The target was DarP, the dual-action ribosomal maturation protein from Hydrogenophilus. The site combined a helical surface with a short strand, and the binder was a 69-residue minibinder.

Target sequence: MEPQELSKTKRKARMHQLQAVGEALLALPVERLRWLALPRDLAQALAEARRLSGHFEAYRRQMQYVGRLLQPYELEPLQALVASLCPGGAVDAQCQREAERLAAEFLADESVVGELLSRFPEFDVPYWRQMRRAALKGLAAEPQDLLPRRRLVAALRHAIEATLVLTLPERSAVETDHDEETDDE

Starting binder: PPALSITIENVSPGDAAAVFEAALEKALSDPRARSATIRVRTEDGRRLRVEFERDDRGRLTITISADDD

A model of the two together, with the target as the first chain:
């Protein structure tokens, strides 16, 4: 009784946990999903789930499909990675800390723009310099206007996030072959 | 480039996700680490792995894999 019933219960719970991982991925900003190197089928499945918001039965079926797409991966590292990307998670906090650090250094020393150009080649020097000037002007105002500095930090955070790559490796050939063979026999 | 390896053993399966996240936070907070491998070995015998790597432009790549030693 115990091993067989626990095995069925564990499989059902694991599938529900994989669906919860899918829901956590869906809660990330849409821009971040496009910057993460998710497998195409997973990214498309998540985009479809977003379109189905408010259509409860179709959404639930879509999230079951997302859960199946996540099934080849080990659950616990996947949960940790997704949690780390959510607000307050390890990667999220690191992105914010790095953005604040770069903003502070750039405001103190204009030559930091060279590092920004090197790290974020899709943005040009005038883009960063304009934001720096606006931030310095706001800081010198009385009363201080901190909004332009917050915009600089947000732009840096956006650029840092664009360099983040989440790689979900393909299922191992052994696991894939094994599952397909047993299912068809 | 410097590599950090963190192995945590005898983790209950229910705690593994939290243990991974704490180890990832520790590894990410080291500004000199270019790469890290985090391994968790659970009490039920699972071997789980997360890796990260920073390239010369600071791009962060995070890879999840099954560790089937």

At the start, the binder's first helix lay against the target's helical surface from E76 to V91. Its fourth strand paired with the target's strand through backbone hydrogen bonds from L60 and I62 to target V165 and T167. All complexes were computer models, so every binding outcome is a prediction rather than a measurement.

## Mutant 1

A16L/L28Y/L60I was a poorer predicted binder than the starting design. Binder A16 had rested on target E76, L28 on target A90 and V91, and L60 on target L164. The larger residues at 16 and 28 may have crowded the interface, but the mutant could not be placed reliably enough to tell.

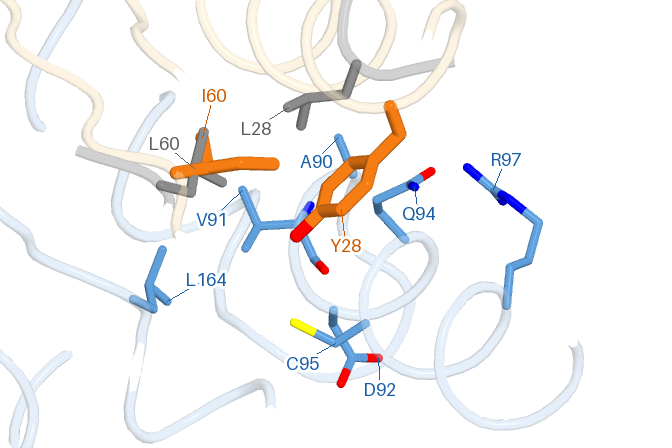
L28Y and L60I overlaid on the earlier pose near target A90, V91 and L164, with old side chains gray, new ones orange and target residues blue. The close-ups each come from a single predicted structure, whose polar contacts are dashed; a bond that most other predictions lack is treated as absent in the text.

## Mutant 2

S29P/R59S/L60K was predicted to bind far more weakly. Binder R59 and L60 had covered target T163 to V165, while S29 only grazed target Q94. No dependable complex emerged. Proline could have disturbed the helix, and lysine would be a poor partner for the target's nonpolar L164.

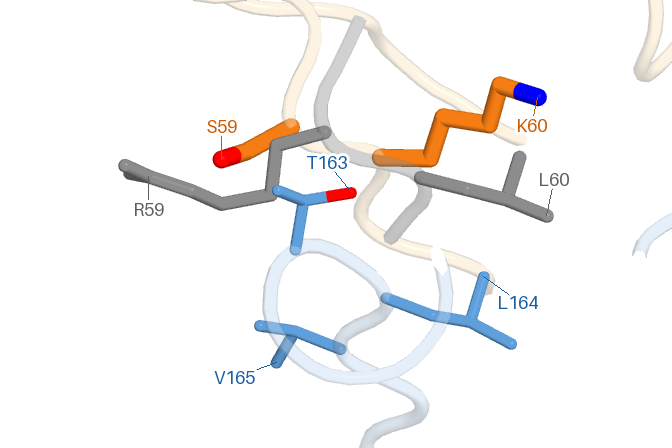
L60K and R59S beside target T163, L164 and V165.

## Mutant 3

L24V/R46H/I64V was predicted to impair binding. Binder L24 and R46 had made only marginal contacts, whereas I64 had sat among target P77, L78, L81 and L168. Valine may have underfilled that hydrophobic patch, although the mutant's placement was uncertain.

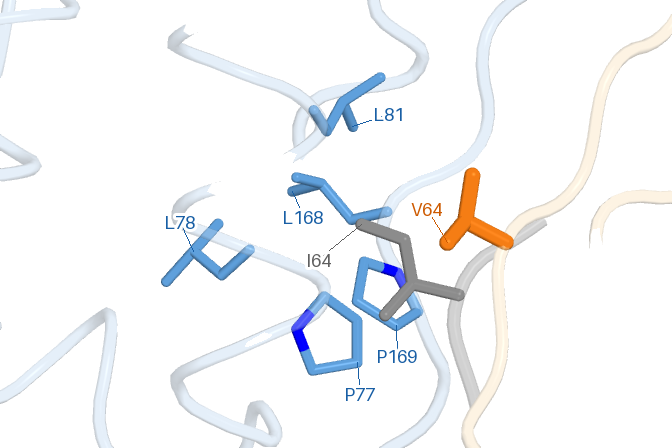
I64V among target P77, L78, L81 and L168.

## Mutant 4

L24F/V50K gave a poorer predicted binder, with no clear binding mode. Binder L24 had brushed target S84 and V91, and V50 had leaned on target P77. A charge beside that proline ring, or extra bulk at 24, could have been responsible.

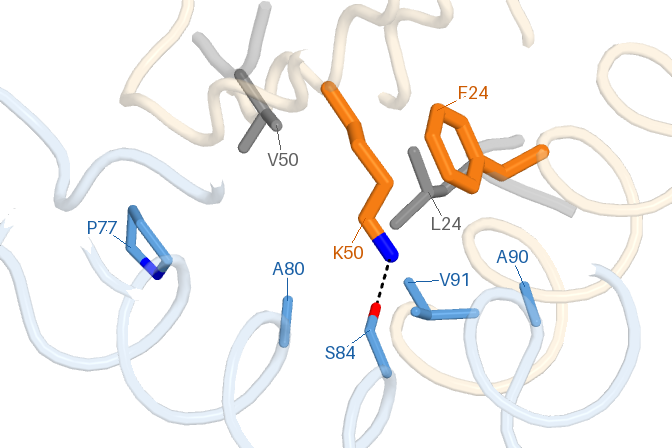
L24F and V50K near target P77, S84 and V91.

## Mutant 5

E21Y/L60R was predicted to be damaging. Binder E21 had lain against the target's small A83 and S84, perhaps leaving little room for tyrosine, and position 60 again traded a nonpolar contact with target L164 for a charge. The model was too uncertain to separate these explanations.

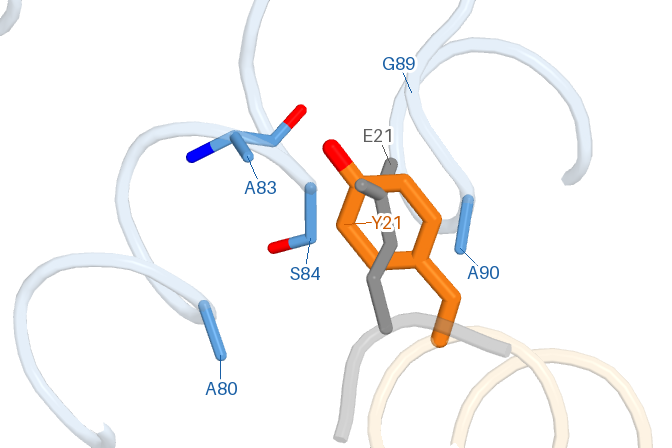
E21Y near target A83, S84 and A90.

## Mutant 6

With E21S/L24G, predicted binding fell sharply, and no trustworthy pose remained. Both substitutions shortened binder side chains near target S84. Glycine also favors helices poorly, so the binder's own fold may have suffered.

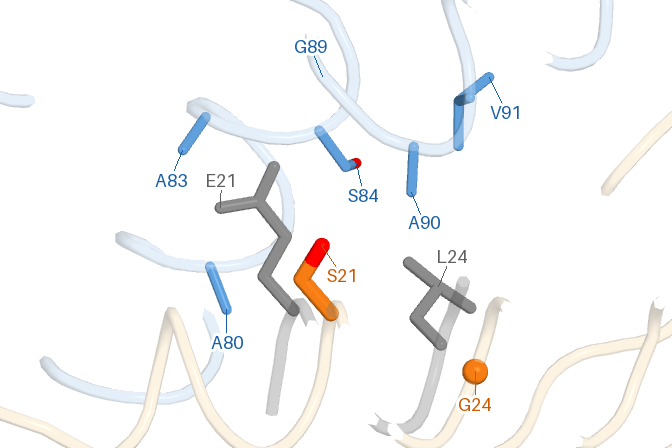
E21S and L24G overlaid on the earlier pose near target A83, S84 and V91.

## Mutant 7

F20H/R46K was predicted to be tolerated, with binding about unchanged, and was not carried forward. Binder H20 kept phenylalanine's contact with target A80 but lost target P77. K46 formed a salt bridge with target E76, where arginine had only skimmed target E74, and binder E21 reached target G89 and A90. Gains and losses may have cancelled.

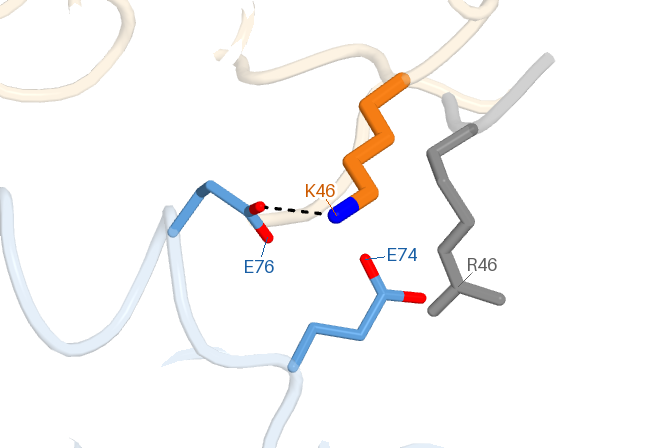
R46K beside target E74 and E76.

## Mutant 8

F20D/R46N was a much poorer predicted binder and could not be positioned with confidence. Binder F20 had covered target P77 and A80. Histidine had at least kept a ring there, whereas aspartate brought a negative charge to a nonpolar surface near target E76, a likely penalty. Shortening binder residue 46 may have added to it.

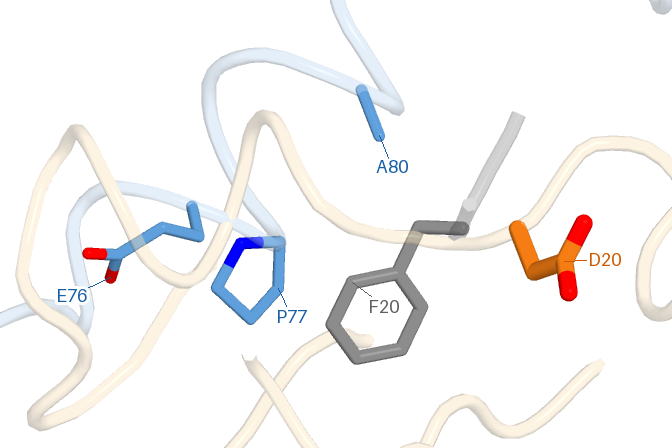
F20D overlaid on the earlier pose near target E76, P77 and A80.

## Mutant 9

E21K/L60N/S65G was predicted to bind more weakly, and its contacts were unresolved. It reversed the charge facing target A83 and S84, removed the leucine against target L164, and put a flexible glycine in the pairing strand. Any of these could have cost binding.

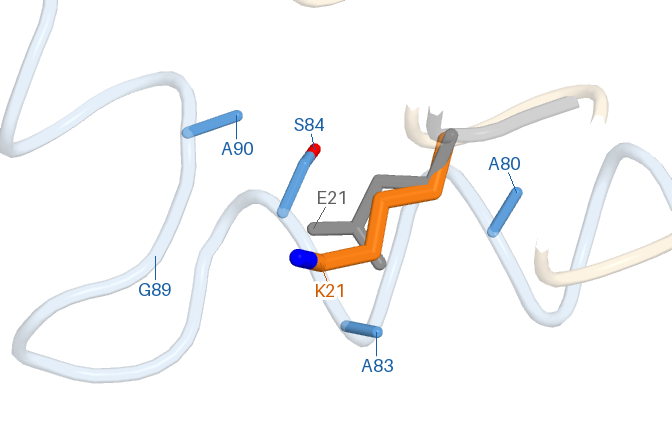
E21K near target A83, S84 and G89.

## Mutant 10

A16K/E21W/T63H was predicted to impair binding. The original residues had touched the target at E76, at A83 and S84, and at P169, respectively. All three replacements were larger, so crowding was plausible, though there was no reliable pose to show it.

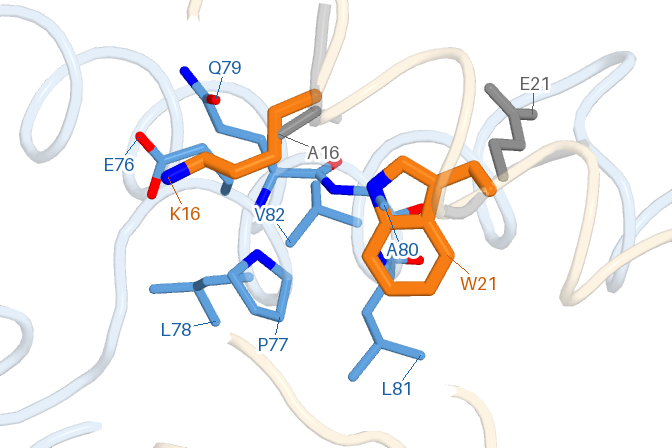
E21W and A16K overlaid on the earlier pose along target E76 to V82.

## Mutant 11

A17K/R57K was a poorer predicted binder, leaving the starting sequence as the best design so far. Binder A17 had met target Q79, and R57 had lightly touched target S118, R119 and P121. With the mutant's placement uncertain, the contacts did not explain the loss.

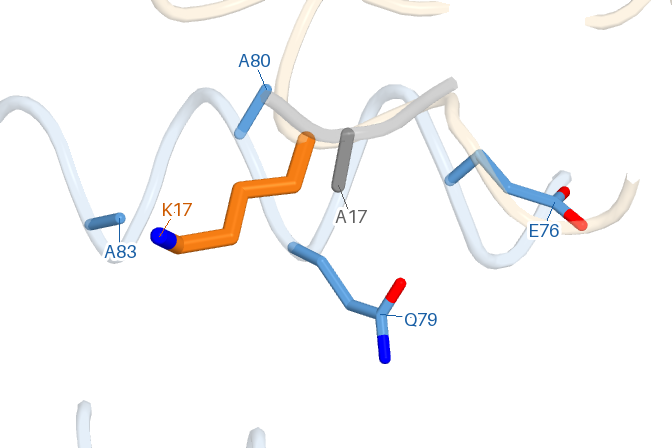
A17K overlaid on the earlier pose near target E76, Q79 and A80.

## Mutant 12

A17F/E21D/T61A was predicted to bind more tightly and became the best design so far. Binder F17 spread over target Q79 and A80, where alanine had reached only Q79. D21 exchanged glutamate's contacts with target A83 and S84 for G89 and A90, hydrogen bonding to the A90 backbone. Aspartate suits such a spot at the start of a helix, where backbone amides lack partners. A61 kept the contact with target V165.

Elsewhere, binder E25 gained a salt bridge to target R97, R46 settled against target E76, and I64 reached target A80, while binder A16, F20 and L28 each lost a contact. The interface seemed to have shifted, and no single substitution could be credited.

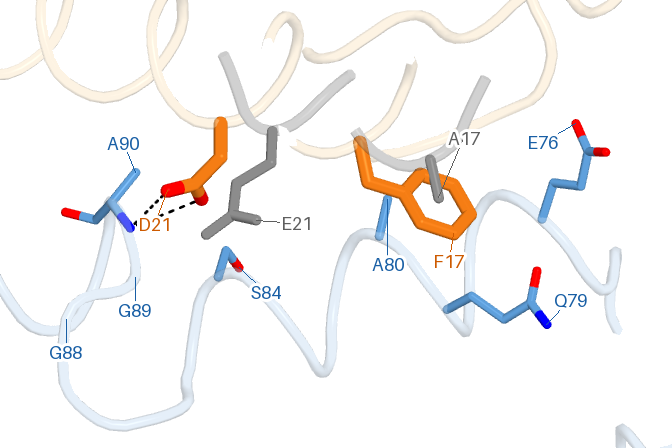
E21D and A17F with target Q79, A80, G89 and A90.

## Mutant 13

L24H/R46A was predicted to be damaging relative to mutant 12. Binder H24 still touched target A90, as leucine had, but A46 lost the salt bridge and nearly all contact with target E76. Either the lost reach at 46 or a polar ring against the target's alanine could explain this.

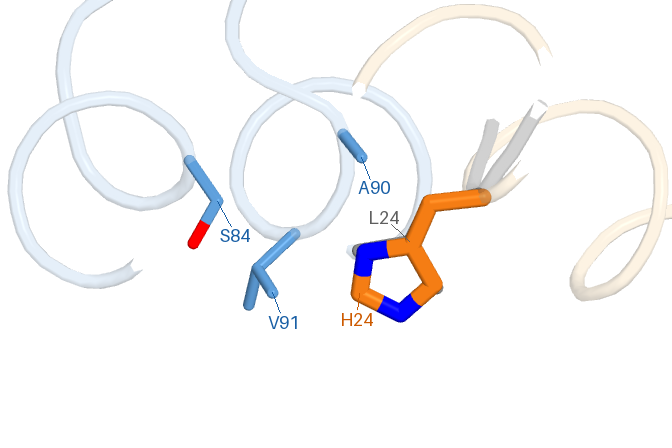
L24H near target S84, A90 and V91.

## Mutant 14

A66R, added alone to mutant 12, was predicted to improve binding and was kept. Alanine had scarcely reached target E74 and P77, whereas arginine formed salt bridges with target E74 and E175. Binder F17 also gained contact with target E76. A long, positive side chain evidently suited this acidic edge of the site.

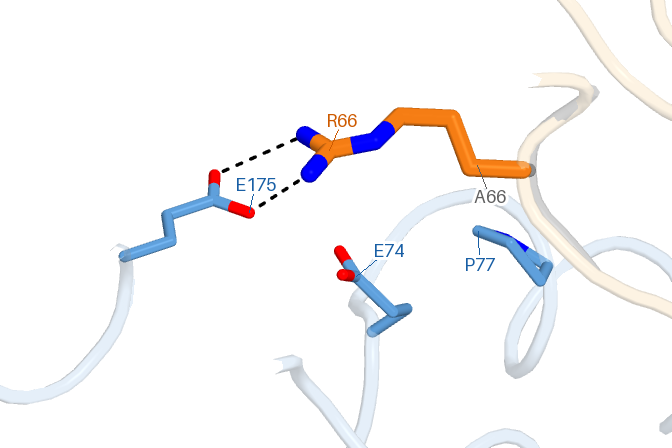
A66R with target E74, P77 and E175.

## Mutant 15

R46M/R57F was a better predicted binder than mutant 14 and replaced it. Binder M46 stayed against target E76 without the salt bridge, suggesting that reach might matter more than charge there. F57 retained the backbone hydrogen bond to target R119 and added packing against target S118 and R119. The two contributions were not separated.

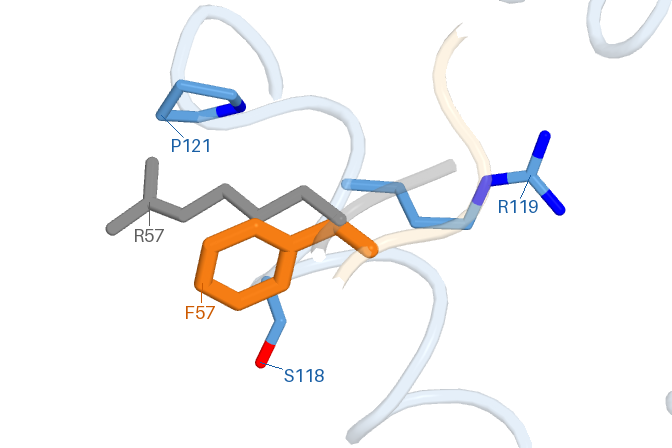
R57F beside target S118, R119 and P121.

## Mutant 16

S29A/A33I was predicted to be advantageous over mutant 15 and was carried forward. The contacts did not explain why: binder residue 29 touched target R97 before and after, residue 33 had no persistent partner, and F57 lost its packing against target R119. Alanine may have stabilized the binder's helix.

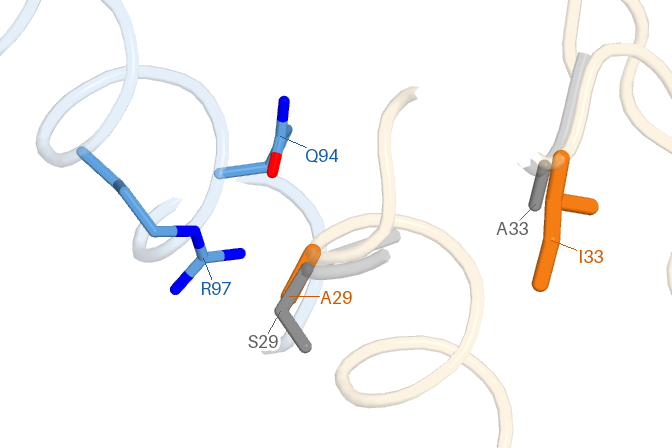
S29A and A33I, shown with target Q94 and R97.

## Mutant 17

D21Y/I64W was predicted to bind far more weakly than mutant 16. Binder Y21 stayed against target G89 and A90 but lost the hydrogen bond. W64 kept isoleucine's contacts with target P77, A80 and L81 and extended to S84, V91 and L166. Meanwhile, binder F17 lost target E76, and E25 lost target A90 and A93. The bulky rings may have wedged the binder's helix away, despite tryptophan's wider reach.

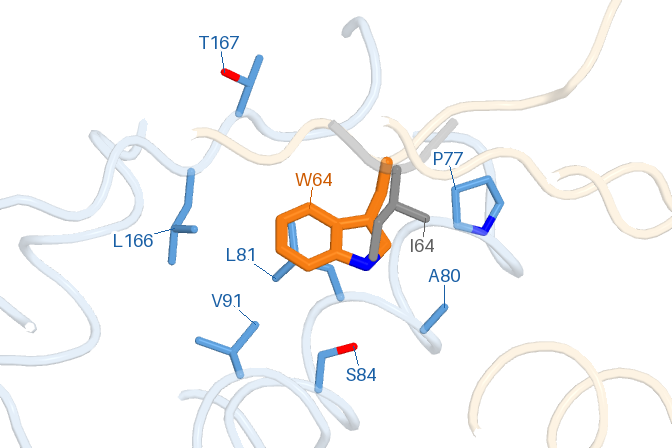
I64W among target P77, A80, L81, S84, V91 and L166.

## What the target wants

The best design overall was mutant 16, carrying A17F/E21D/S29A/A33I/R46M/R57F/T61A/A66R. It was a far better predicted binder than the start, with a confidently modelled interface.

Final binder: PPALSITIENVSPGDAFAVFDAALEKALADPRIRSATIRVRTEDGMRLRVEFERDDFGRLAITISRDDD

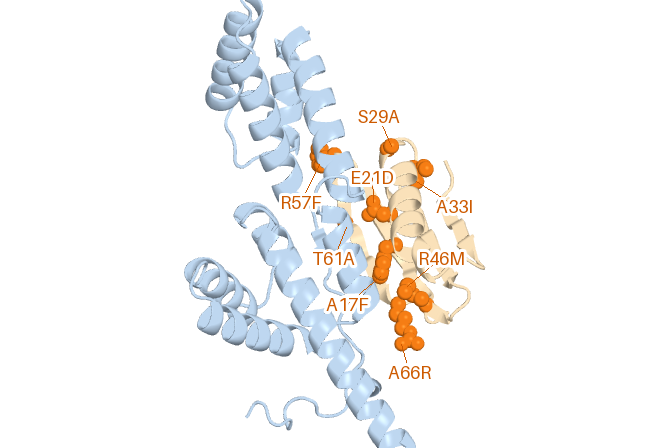
The final complex, with the target pale blue, the binder pale orange and side chains that differ from the start as orange spheres.

The predictions favored a binder strand paired with target V165 and T167 through L60 and I62, with leucine at 60 against target L164 and a medium-sized hydrophobic residue, I64, against target P77, A80 and L81. On the binder's helix they favored rings at 17 and 20 over target A80, aspartate at 21 for the backbone of target A90, leucines at 24 and 28 against that same alanine, and glutamate at 25 for target R97. At the acidic edge they favored a long side chain at 46 against target E76, and arginine at 66 for target E74 and E175, the only gain traced to a single substitution.

The predictions disfavored replacing binder L24 or L60, shrinking or enlarging I64, placing bulky or positive residues at 21, putting charges at 20 or 50, and introducing glycine or proline into the helix. These cautions are less certain, because each came from substitutions made in combination.